The surface of YceD that this minibinder covered ran along a helix of acidic and aliphatic residues into a leucine-rich loop, with a short strand and another helix to one side. The target, large ribosomal RNA subunit accumulation protein YceD, came from Gammaproteobacteria. Every structure and outcome here was computed, so the effects are plausible but untested.

Target sequence: MSDHLGELIEPLSLAEKGRALTGRLPLSCMDRLCQSLQNGKGEVDVSLNFDKDEVGQPRVMGRLTAILQLQCQRCMQAMGLPVSVDVHLGIVRTQKQAESLPDNYDPLLVSDESMTAADIVEDELILALPLVALHEMKDCPAVNAQAGRDEQDEVAARRENPFAVLAELKKKRND

Starting binder, 64 residues: SPEEFEAAQERQAQVQLRVVAARYGVTDLEGVFRGTSADAVLRRHWERLQRQAAAELAEWLARQ

The two are predicted to dock like this:
Amino acid sequence: MSDHLGELIEPLSLAEKGRALTGRLPLSCMDRLCQSLQNGKGEVDVSLNFDKDEVGQPRVMGRLTAILQLQCQRCMQAMGLPVSVDVHLGIVRTQKQAESLPDNYDPLLVSDESMTAADIVEDELILALPLVALHEMKDCPAVNAQAGRDEQDEVAARRENPFAVLAELKKKRND
Amino acid sequence: SPEEFEAAQERQAQVQLRVVAARYGVTDLEGVFRGTSADAVLRRHWERLQRQAAAELAEWLARQ
Repeated sequence: MSDHLGELIEPLSLAEKGRALTGRLPLSCMDRLCQSLQNGKGEVDVSLNFDKDEVGQPRVMGRLTAILQLQCQRCMQAMGLPVSVDVHLGIVRTQKQAESLPDNYDPLLVSDESMTAADIVEDELILALPLVALHEMKDCPAVNAQAGRDEQDEVAARRENPFAVLAELKKKRND
Repeated sequence: SPEEFEAAQERQAQVQLRVVAARYGVTDLEGVFRGTSADAVLRRHWERLQRQAAAELAEWLARQ
């Protein structure tokens, strides 16, 4: 385990110095991420480079790789989802700056509060998760164990609003 | 059931939107969910999540 990934950092200072942070983090230490996982087994391999781009924009560039342990929502059994995340973050201090970043960056908003490299990694992994985990059809025990090979493409044409609960809240736009 | 699938999608979408909101310094997340927030960036992200969920739901329904 690379303890410096869990230490407090100042991203703007690291970007000014051109520093790289590399190592492995246990997934079990990322409490918010683990709420979306079946378990926190395994590690994420981290490569984060703090620098400035050609026009002086401070940034974090890198790659994260992990195998996330999820529960398939078709068969309800464990699945390992390999993920590879390219990190492209522009370091900003204000909401207005975040909104003004070029489209090739997502913002990393820094405040007076310190953060860790692990915080950045956890956020990126959360964003990389599917909304619901499903095995590939060929790998799913429920599909292979049952006669679930029927093609039901006609059913797919009847798509419904996937956020019906939130849509009800929006329709109740209370003045 | 379809309702359980959509509920799971919604829970994860809210988790992801909280991360995005923090990145932009937005504190009124409930306003975004209700559609009362004027923050265009968060609305674009929420709409993207809705499109992703619709595509995943359609695929899941086709295989049931």

At the outset, the binder's first helix lay across the target's Ile126, Leu127 and Leu131, while its third helix reached Pro162 and Phe163. Each mutant was compared with the parent, the best design up to that point.

The first mutant, Gln12Leu with Gln16Met, was predicted to bind far worse. In the first helix, Gln12 had hydrogen-bonded to the target's Ser36, and Gln16 to the backbone of Ile126 and Leu129. Both replacements packed against the target's leucines, but neither could make those bonds, and the binder shifted. Hydrophobic contact was apparently a poor exchange for polar anchoring.

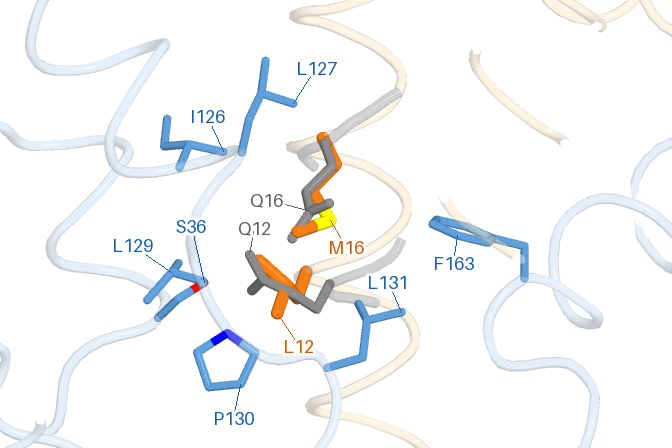
Gln12Leu and Gln16Met near the target's Ser36, Ile126, Leu129 and Leu131, with old side chains gray, new ones orange and target residues blue. Only one of the repeated predictions is pictured each time, with dashes for its possible hydrogen bonds; the description keeps to bonds found in a majority of the models.

Ala22Tyr with Leu61Met ranked lower. Position 22, in the first helix, only grazed the target's Leu109 with either side chain, and position 61, in the third, found no stable partner. The binder moved, and its Glu6 and Glu10 came away from the target's Pro162 and Leu166, though neither change clearly explained why.

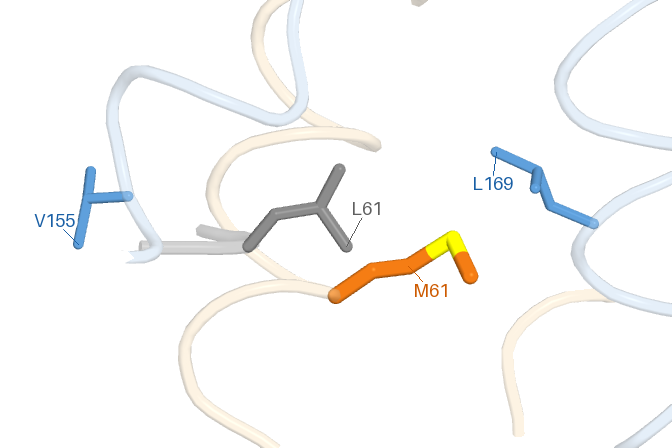
Leu61Met with the target's Val155 and Leu169.

Predicted affinity decreased with Gln9Leu and Tyr24Met, both in the first helix. Leu9 kept the glutamine's contacts with the target's Leu131 and Val132. The tyrosine had spanned the target's Ala98, Glu99 and Pro107, whereas methionine reached only the proline, and the neighboring Arg23 rearranged. Losing the broad ring was a plausible cost, although it was not tested alone.

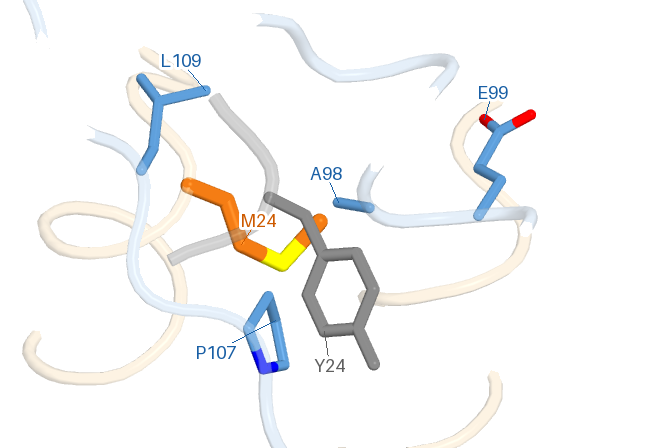
Tyr24Met beside the target's Ala98, Glu99, Pro107 and Leu109.

Glu10Val was disfavored by the calculation. This first-helix glutamate had lain against the target's Phe163 and Leu166, and the shorter valine touched only Phe163. Reach may have mattered more here than hydrophobicity.

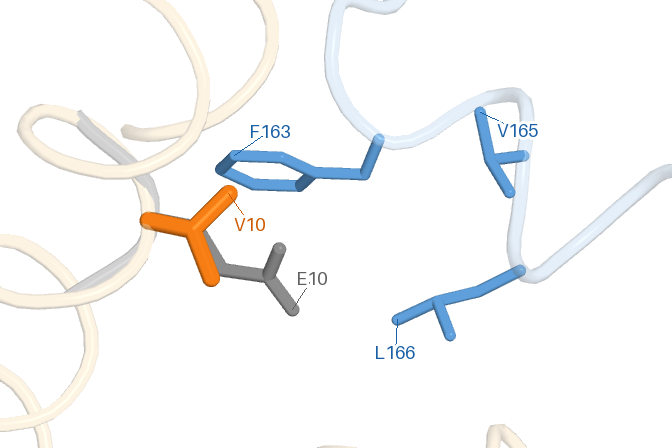
Glu10Val with the target's Phe163, Val165 and Leu166.

Val26Tyr left the ranking essentially unchanged, and the parent was retained. From the loop after the first helix, valine had scarcely reached the target's Gln95. Tyrosine packed against Gln95 and Glu99 and hydrogen-bonded to the latter, but these extra contacts brought no net predicted gain.

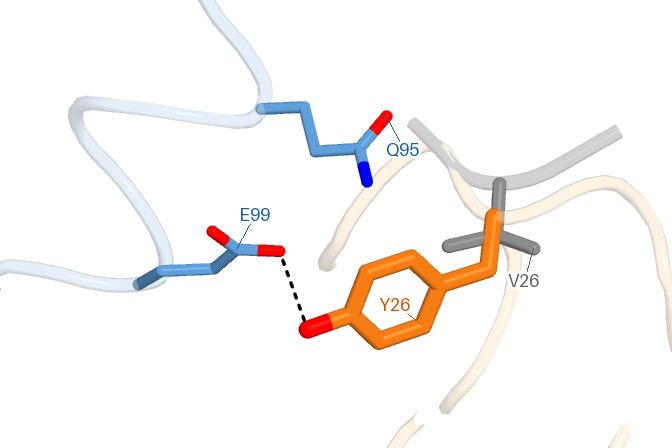
Val26Tyr next to the target's Gln95 and Glu99.

Gln14Ile ranked higher and became the parent. The glutamine, in the first helix, had brushed the target's Leu166, while isoleucine had no persistent partner, and the binder's Glu6 lost its packing on Pro162. The contacts did not account for the improvement.

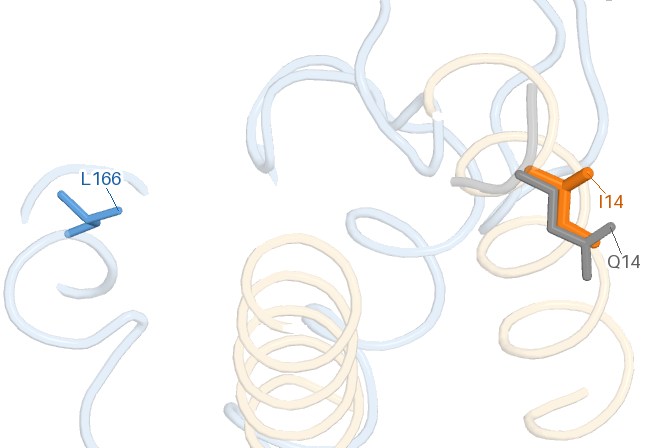
Gln14Ile and the target's Leu166.

Gly25Val greatly underperformed in silico. The glycine had sat just past the first helix, at the margin of the target's Gln95 and Leu109, and with valine no reliable binding arrangement emerged. Glycines at helix ends often adopt backbone angles that a branched residue resists, which may have been the difficulty.

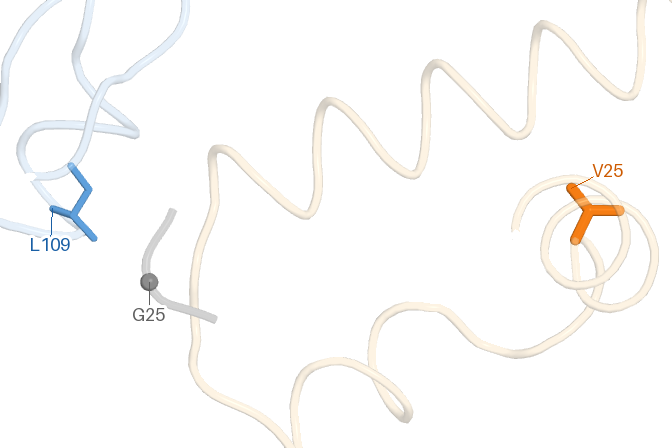
Gly25Val laid onto the parent's pose, near the target's Leu109.

The calculation favored Val19Gly with Gln52Glu, and both were carried forward. Val19, in the first helix, had packed against the target's Asp123, Ile126 and Leu127. With glycine there, the binder repositioned, its backbone hydrogen-bonded to the target's Arg32, and its Val20 settled onto Leu127. In the third helix, Glu52 only skimmed Leu131, on which the glutamine had packed. Removing the valine side chain probably let the first helix seat differently.

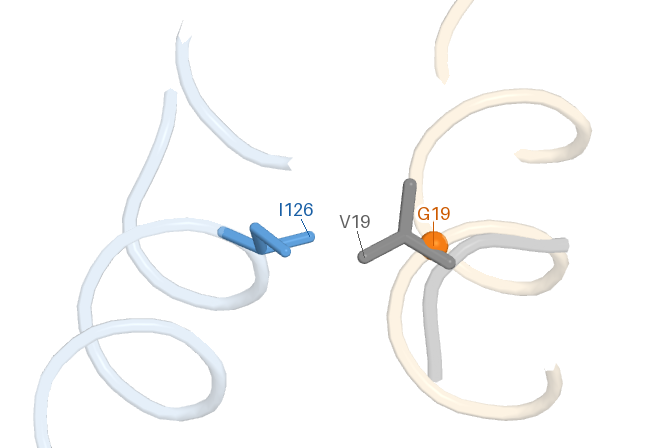
Val19Gly by the target's Ile126, with the old binder laid onto the new pose.

Gly19Ala with Asp39Arg ranked far lower, and no dependable complex was modelled. Gly19 had supplied the backbone bond to the target's Arg32, and Asp39, in the loop before the third helix, had hydrogen-bonded to Gln95. A methyl group might have crowded the new seating, but reversing the loop's charge could equally have been responsible.

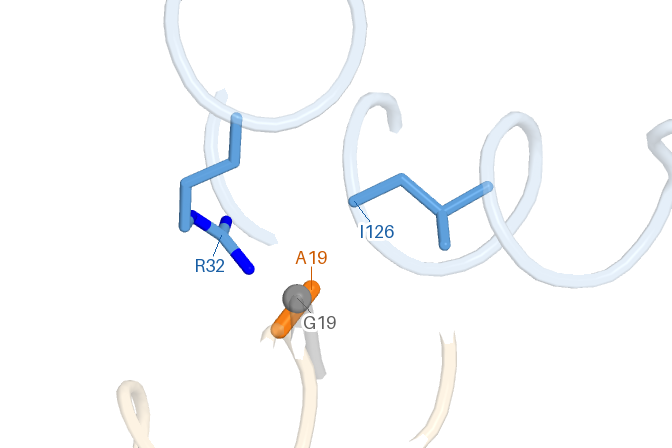
Gly19Ala laid onto the parent's pose, with the target's Arg32 and Ile126.

Gln16Ile with Leu61Pro was strongly disfavored in the calculation, which settled on no convincing pose. Isoleucine could not reproduce the glutamine's bond to the backbone of the target's Ile126. Proline, replacing a leucine that now touched the target's Val155, would also tend to break the end of the third helix. Either could have sufficed.

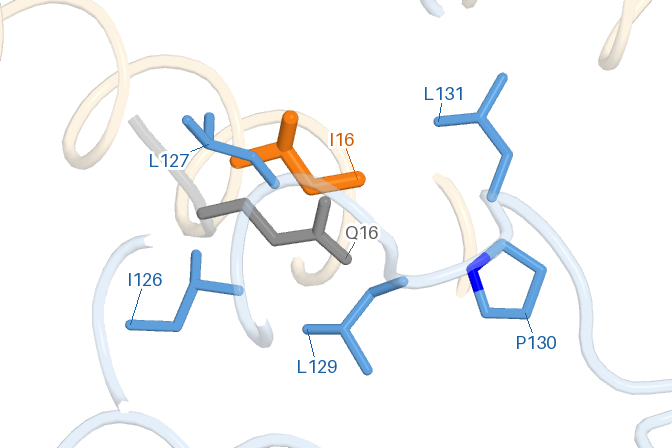
Gln16Ile beside the target's Ile126, Leu127 and Leu129.

With Asp39Asn alone, predicted affinity fell sharply. Asparagine still touched the target's Gln95 but lost the hydrogen bond. The binder's Val41 also lost its backbone bond to Gln95, and its His45 no longer packed on Pro107. Since the two side chains are nearly the same size, the carboxylate itself seemed to organize this corner, perhaps by capping the third helix as well.

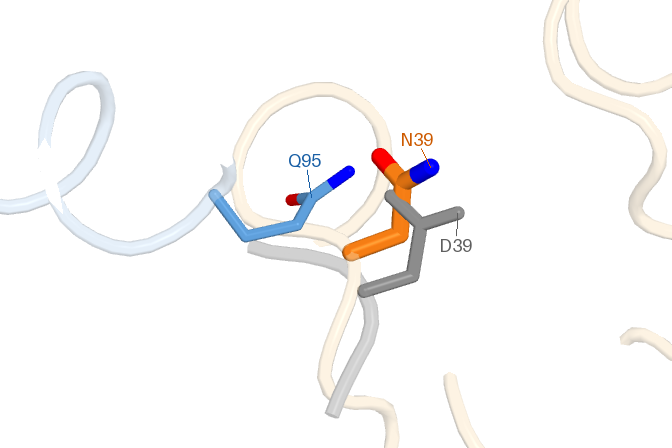
Asp39Asn and the target's Gln95.

Gly19Lys with Gln64Tyr was predicted to bind much worse, and its placement on the target was uncertain. The terminal Gln64 had made only glancing contact with the target's Arg149 and Asp150. Lysine was the likelier culprit, bringing bulk and positive charge to where the glycine had met the target's Arg32, although the pairing left this unproven.

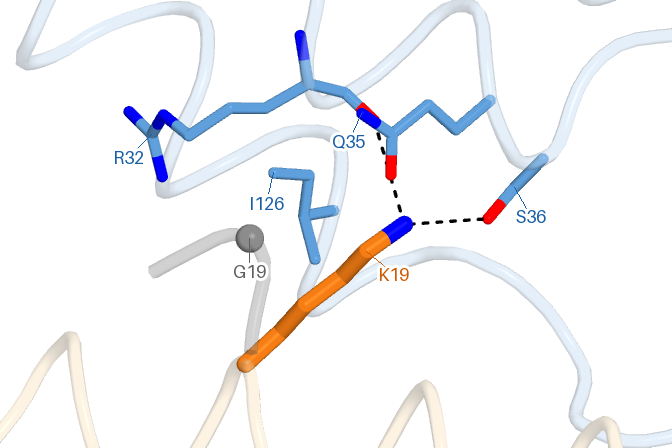
Gly19Lys among the target's Arg32, Gln35, Ser36 and Ile126.

Ala38Val with Ala58Leu ranked much lower and yielded no trustworthy pose. Ala38, in the loop before the third helix, had lightly touched the target's Gln95, and Ala58, within that helix, had no regular partner. Valine might have disturbed the loop beside Asp39, but the contacts gave little to go on.

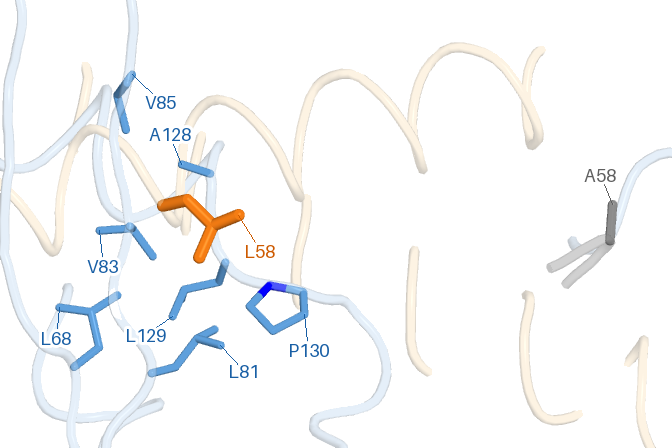
Ala58Leu laid onto the parent's pose, with the target's Leu81, Val83, Leu129 and Pro130.

The calculation heavily disfavored Glu30Pro, again without a well-defined complex. Glu30 had made no lasting contact with the target, so the effect was presumably indirect, with proline distorting the binder's second helix.

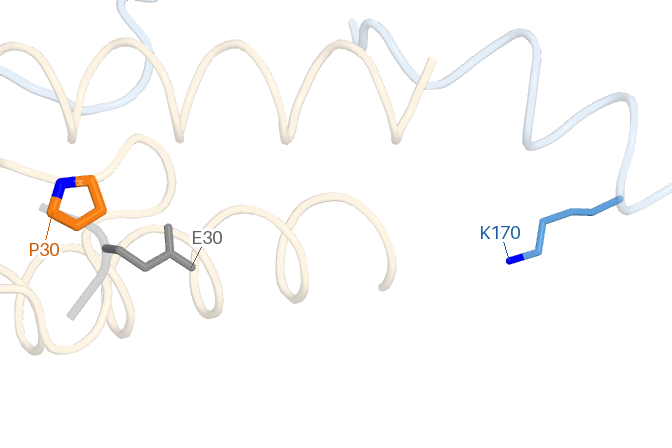
Glu30Pro and the target's Lys170.

Ala53Leu with Ala62Gln, both in the third helix, underperformed by a wide margin in silico. Ala53 had rested on the target's Phe163, whereas leucine met Leu131 instead, and position 62 stayed uninvolved. The binder shifted, losing the bonds from its Gln12 to Ser36 and from its Asp39 to Gln95. The larger leucine may have levered it out of place.

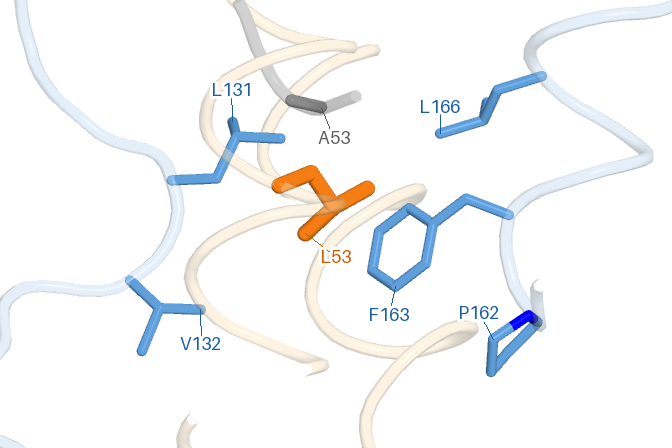
Ala53Leu with the target's Leu131, Val132, Pro162 and Phe163.

Ile14Gln with Glu52Gln outperformed the parent in silico and replaced it, restoring two starting residues. Gln14 had no consistent partner, but Gln52 packed on the target's Leu131 and hydrogen-bonded to the backbone of Leu129. An amide can donate to a backbone carbonyl where a carboxylate cannot, making position 52 the likelier source of the gain. The pose also adjusted: the binder's His45 bonded to the backbone of Pro107, while its contacts with Ser36 and Phe163 fell away.

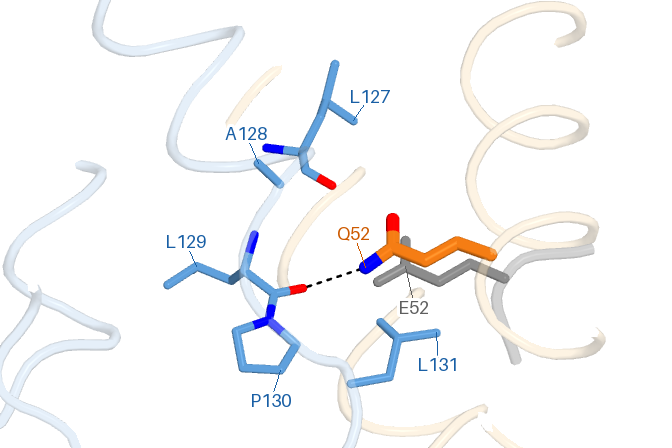
Glu52Gln along the target's Leu127 to Leu131.

Arg23Tyr was predicted to bind worse. This first-helix arginine had formed a salt bridge with the target's Asp123 and packed against Asp119 and Arg32. Tyrosine stayed on both aspartates and added Met115, but gave up the charge pair. That loss seemed to outweigh any relief of repulsion from Arg32.

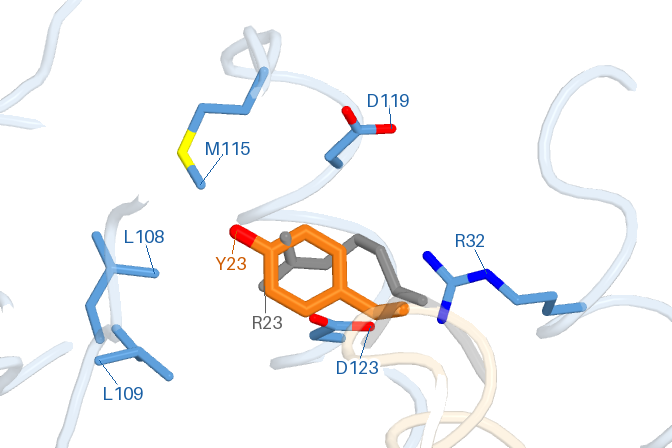
Arg23Tyr near the target's Arg32, Met115, Asp119 and Asp123.

Val20Lys brought a large decrease in predicted affinity. The valine, in the first helix, had fitted against the target's Asp123, Ile126 and Leu127. Lysine gained a salt bridge to Asp123 but lost Ile126, suggesting that an ion pair could not repay the cost of putting a charge on this largely hydrophobic patch.

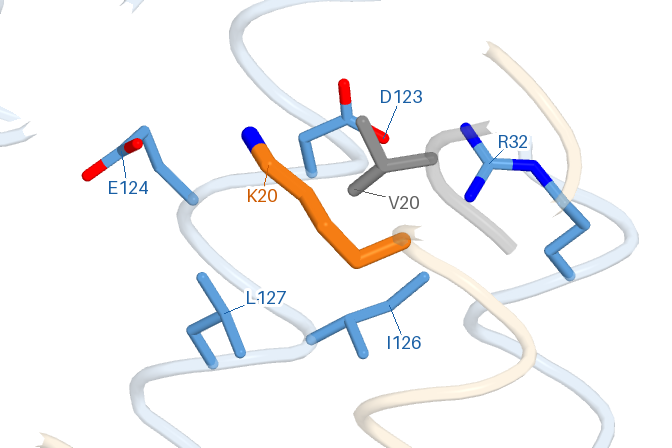
Val20Lys with the target's Asp123, Glu124, Ile126 and Leu127.

The best design overall was the one produced by Ile14Gln and Glu52Gln: SPEEFEAAQERQAQVQLRGVAARYGVTDLEGVFRGTSADAVLRRHWERLQRQAAAELAEWLARQ

It ranked far higher than the start and had a confidently modelled interface. Because positions 14 and 52 had reverted, the only remaining difference was Val19Gly, which therefore accounted for the net gain.

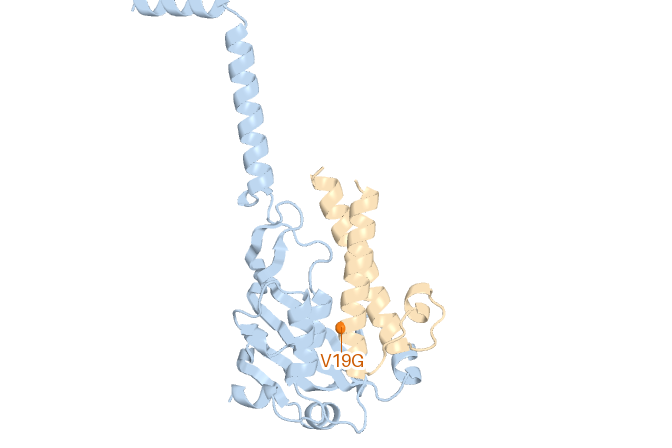
The whole final complex, with the target pale blue, the binder pale orange and the site of Val19Gly marked in orange spheres.

Taken together, the predictions favored a first helix with glycine at position 19, its backbone bonded to the target's Arg32, a compact hydrophobe at 20 on Ile126 and Leu127, and arginine at 23 paired with Asp123. Glutamines at 16 and 52 suited the backbone at the target's Ile126 and Leu129, and aspartate at 39 suited Gln95. In the final model, the binder's Arg43 and Arg48 also paired with the target's Glu99, Asp106 and Glu124, and its Arg44 and His45 bonded to target backbone, though none of these four was varied.

The calculations argued against charge at 20, loss of charge at 23 or 39, valine at 25 and proline at 30. Less certainly, since those changes came in pairs, they discouraged bulk at 19 or 53 and hydrophobic replacements for Gln16. In the models, this surface rewarded a close fit with well-placed polar groups more than added hydrophobic bulk.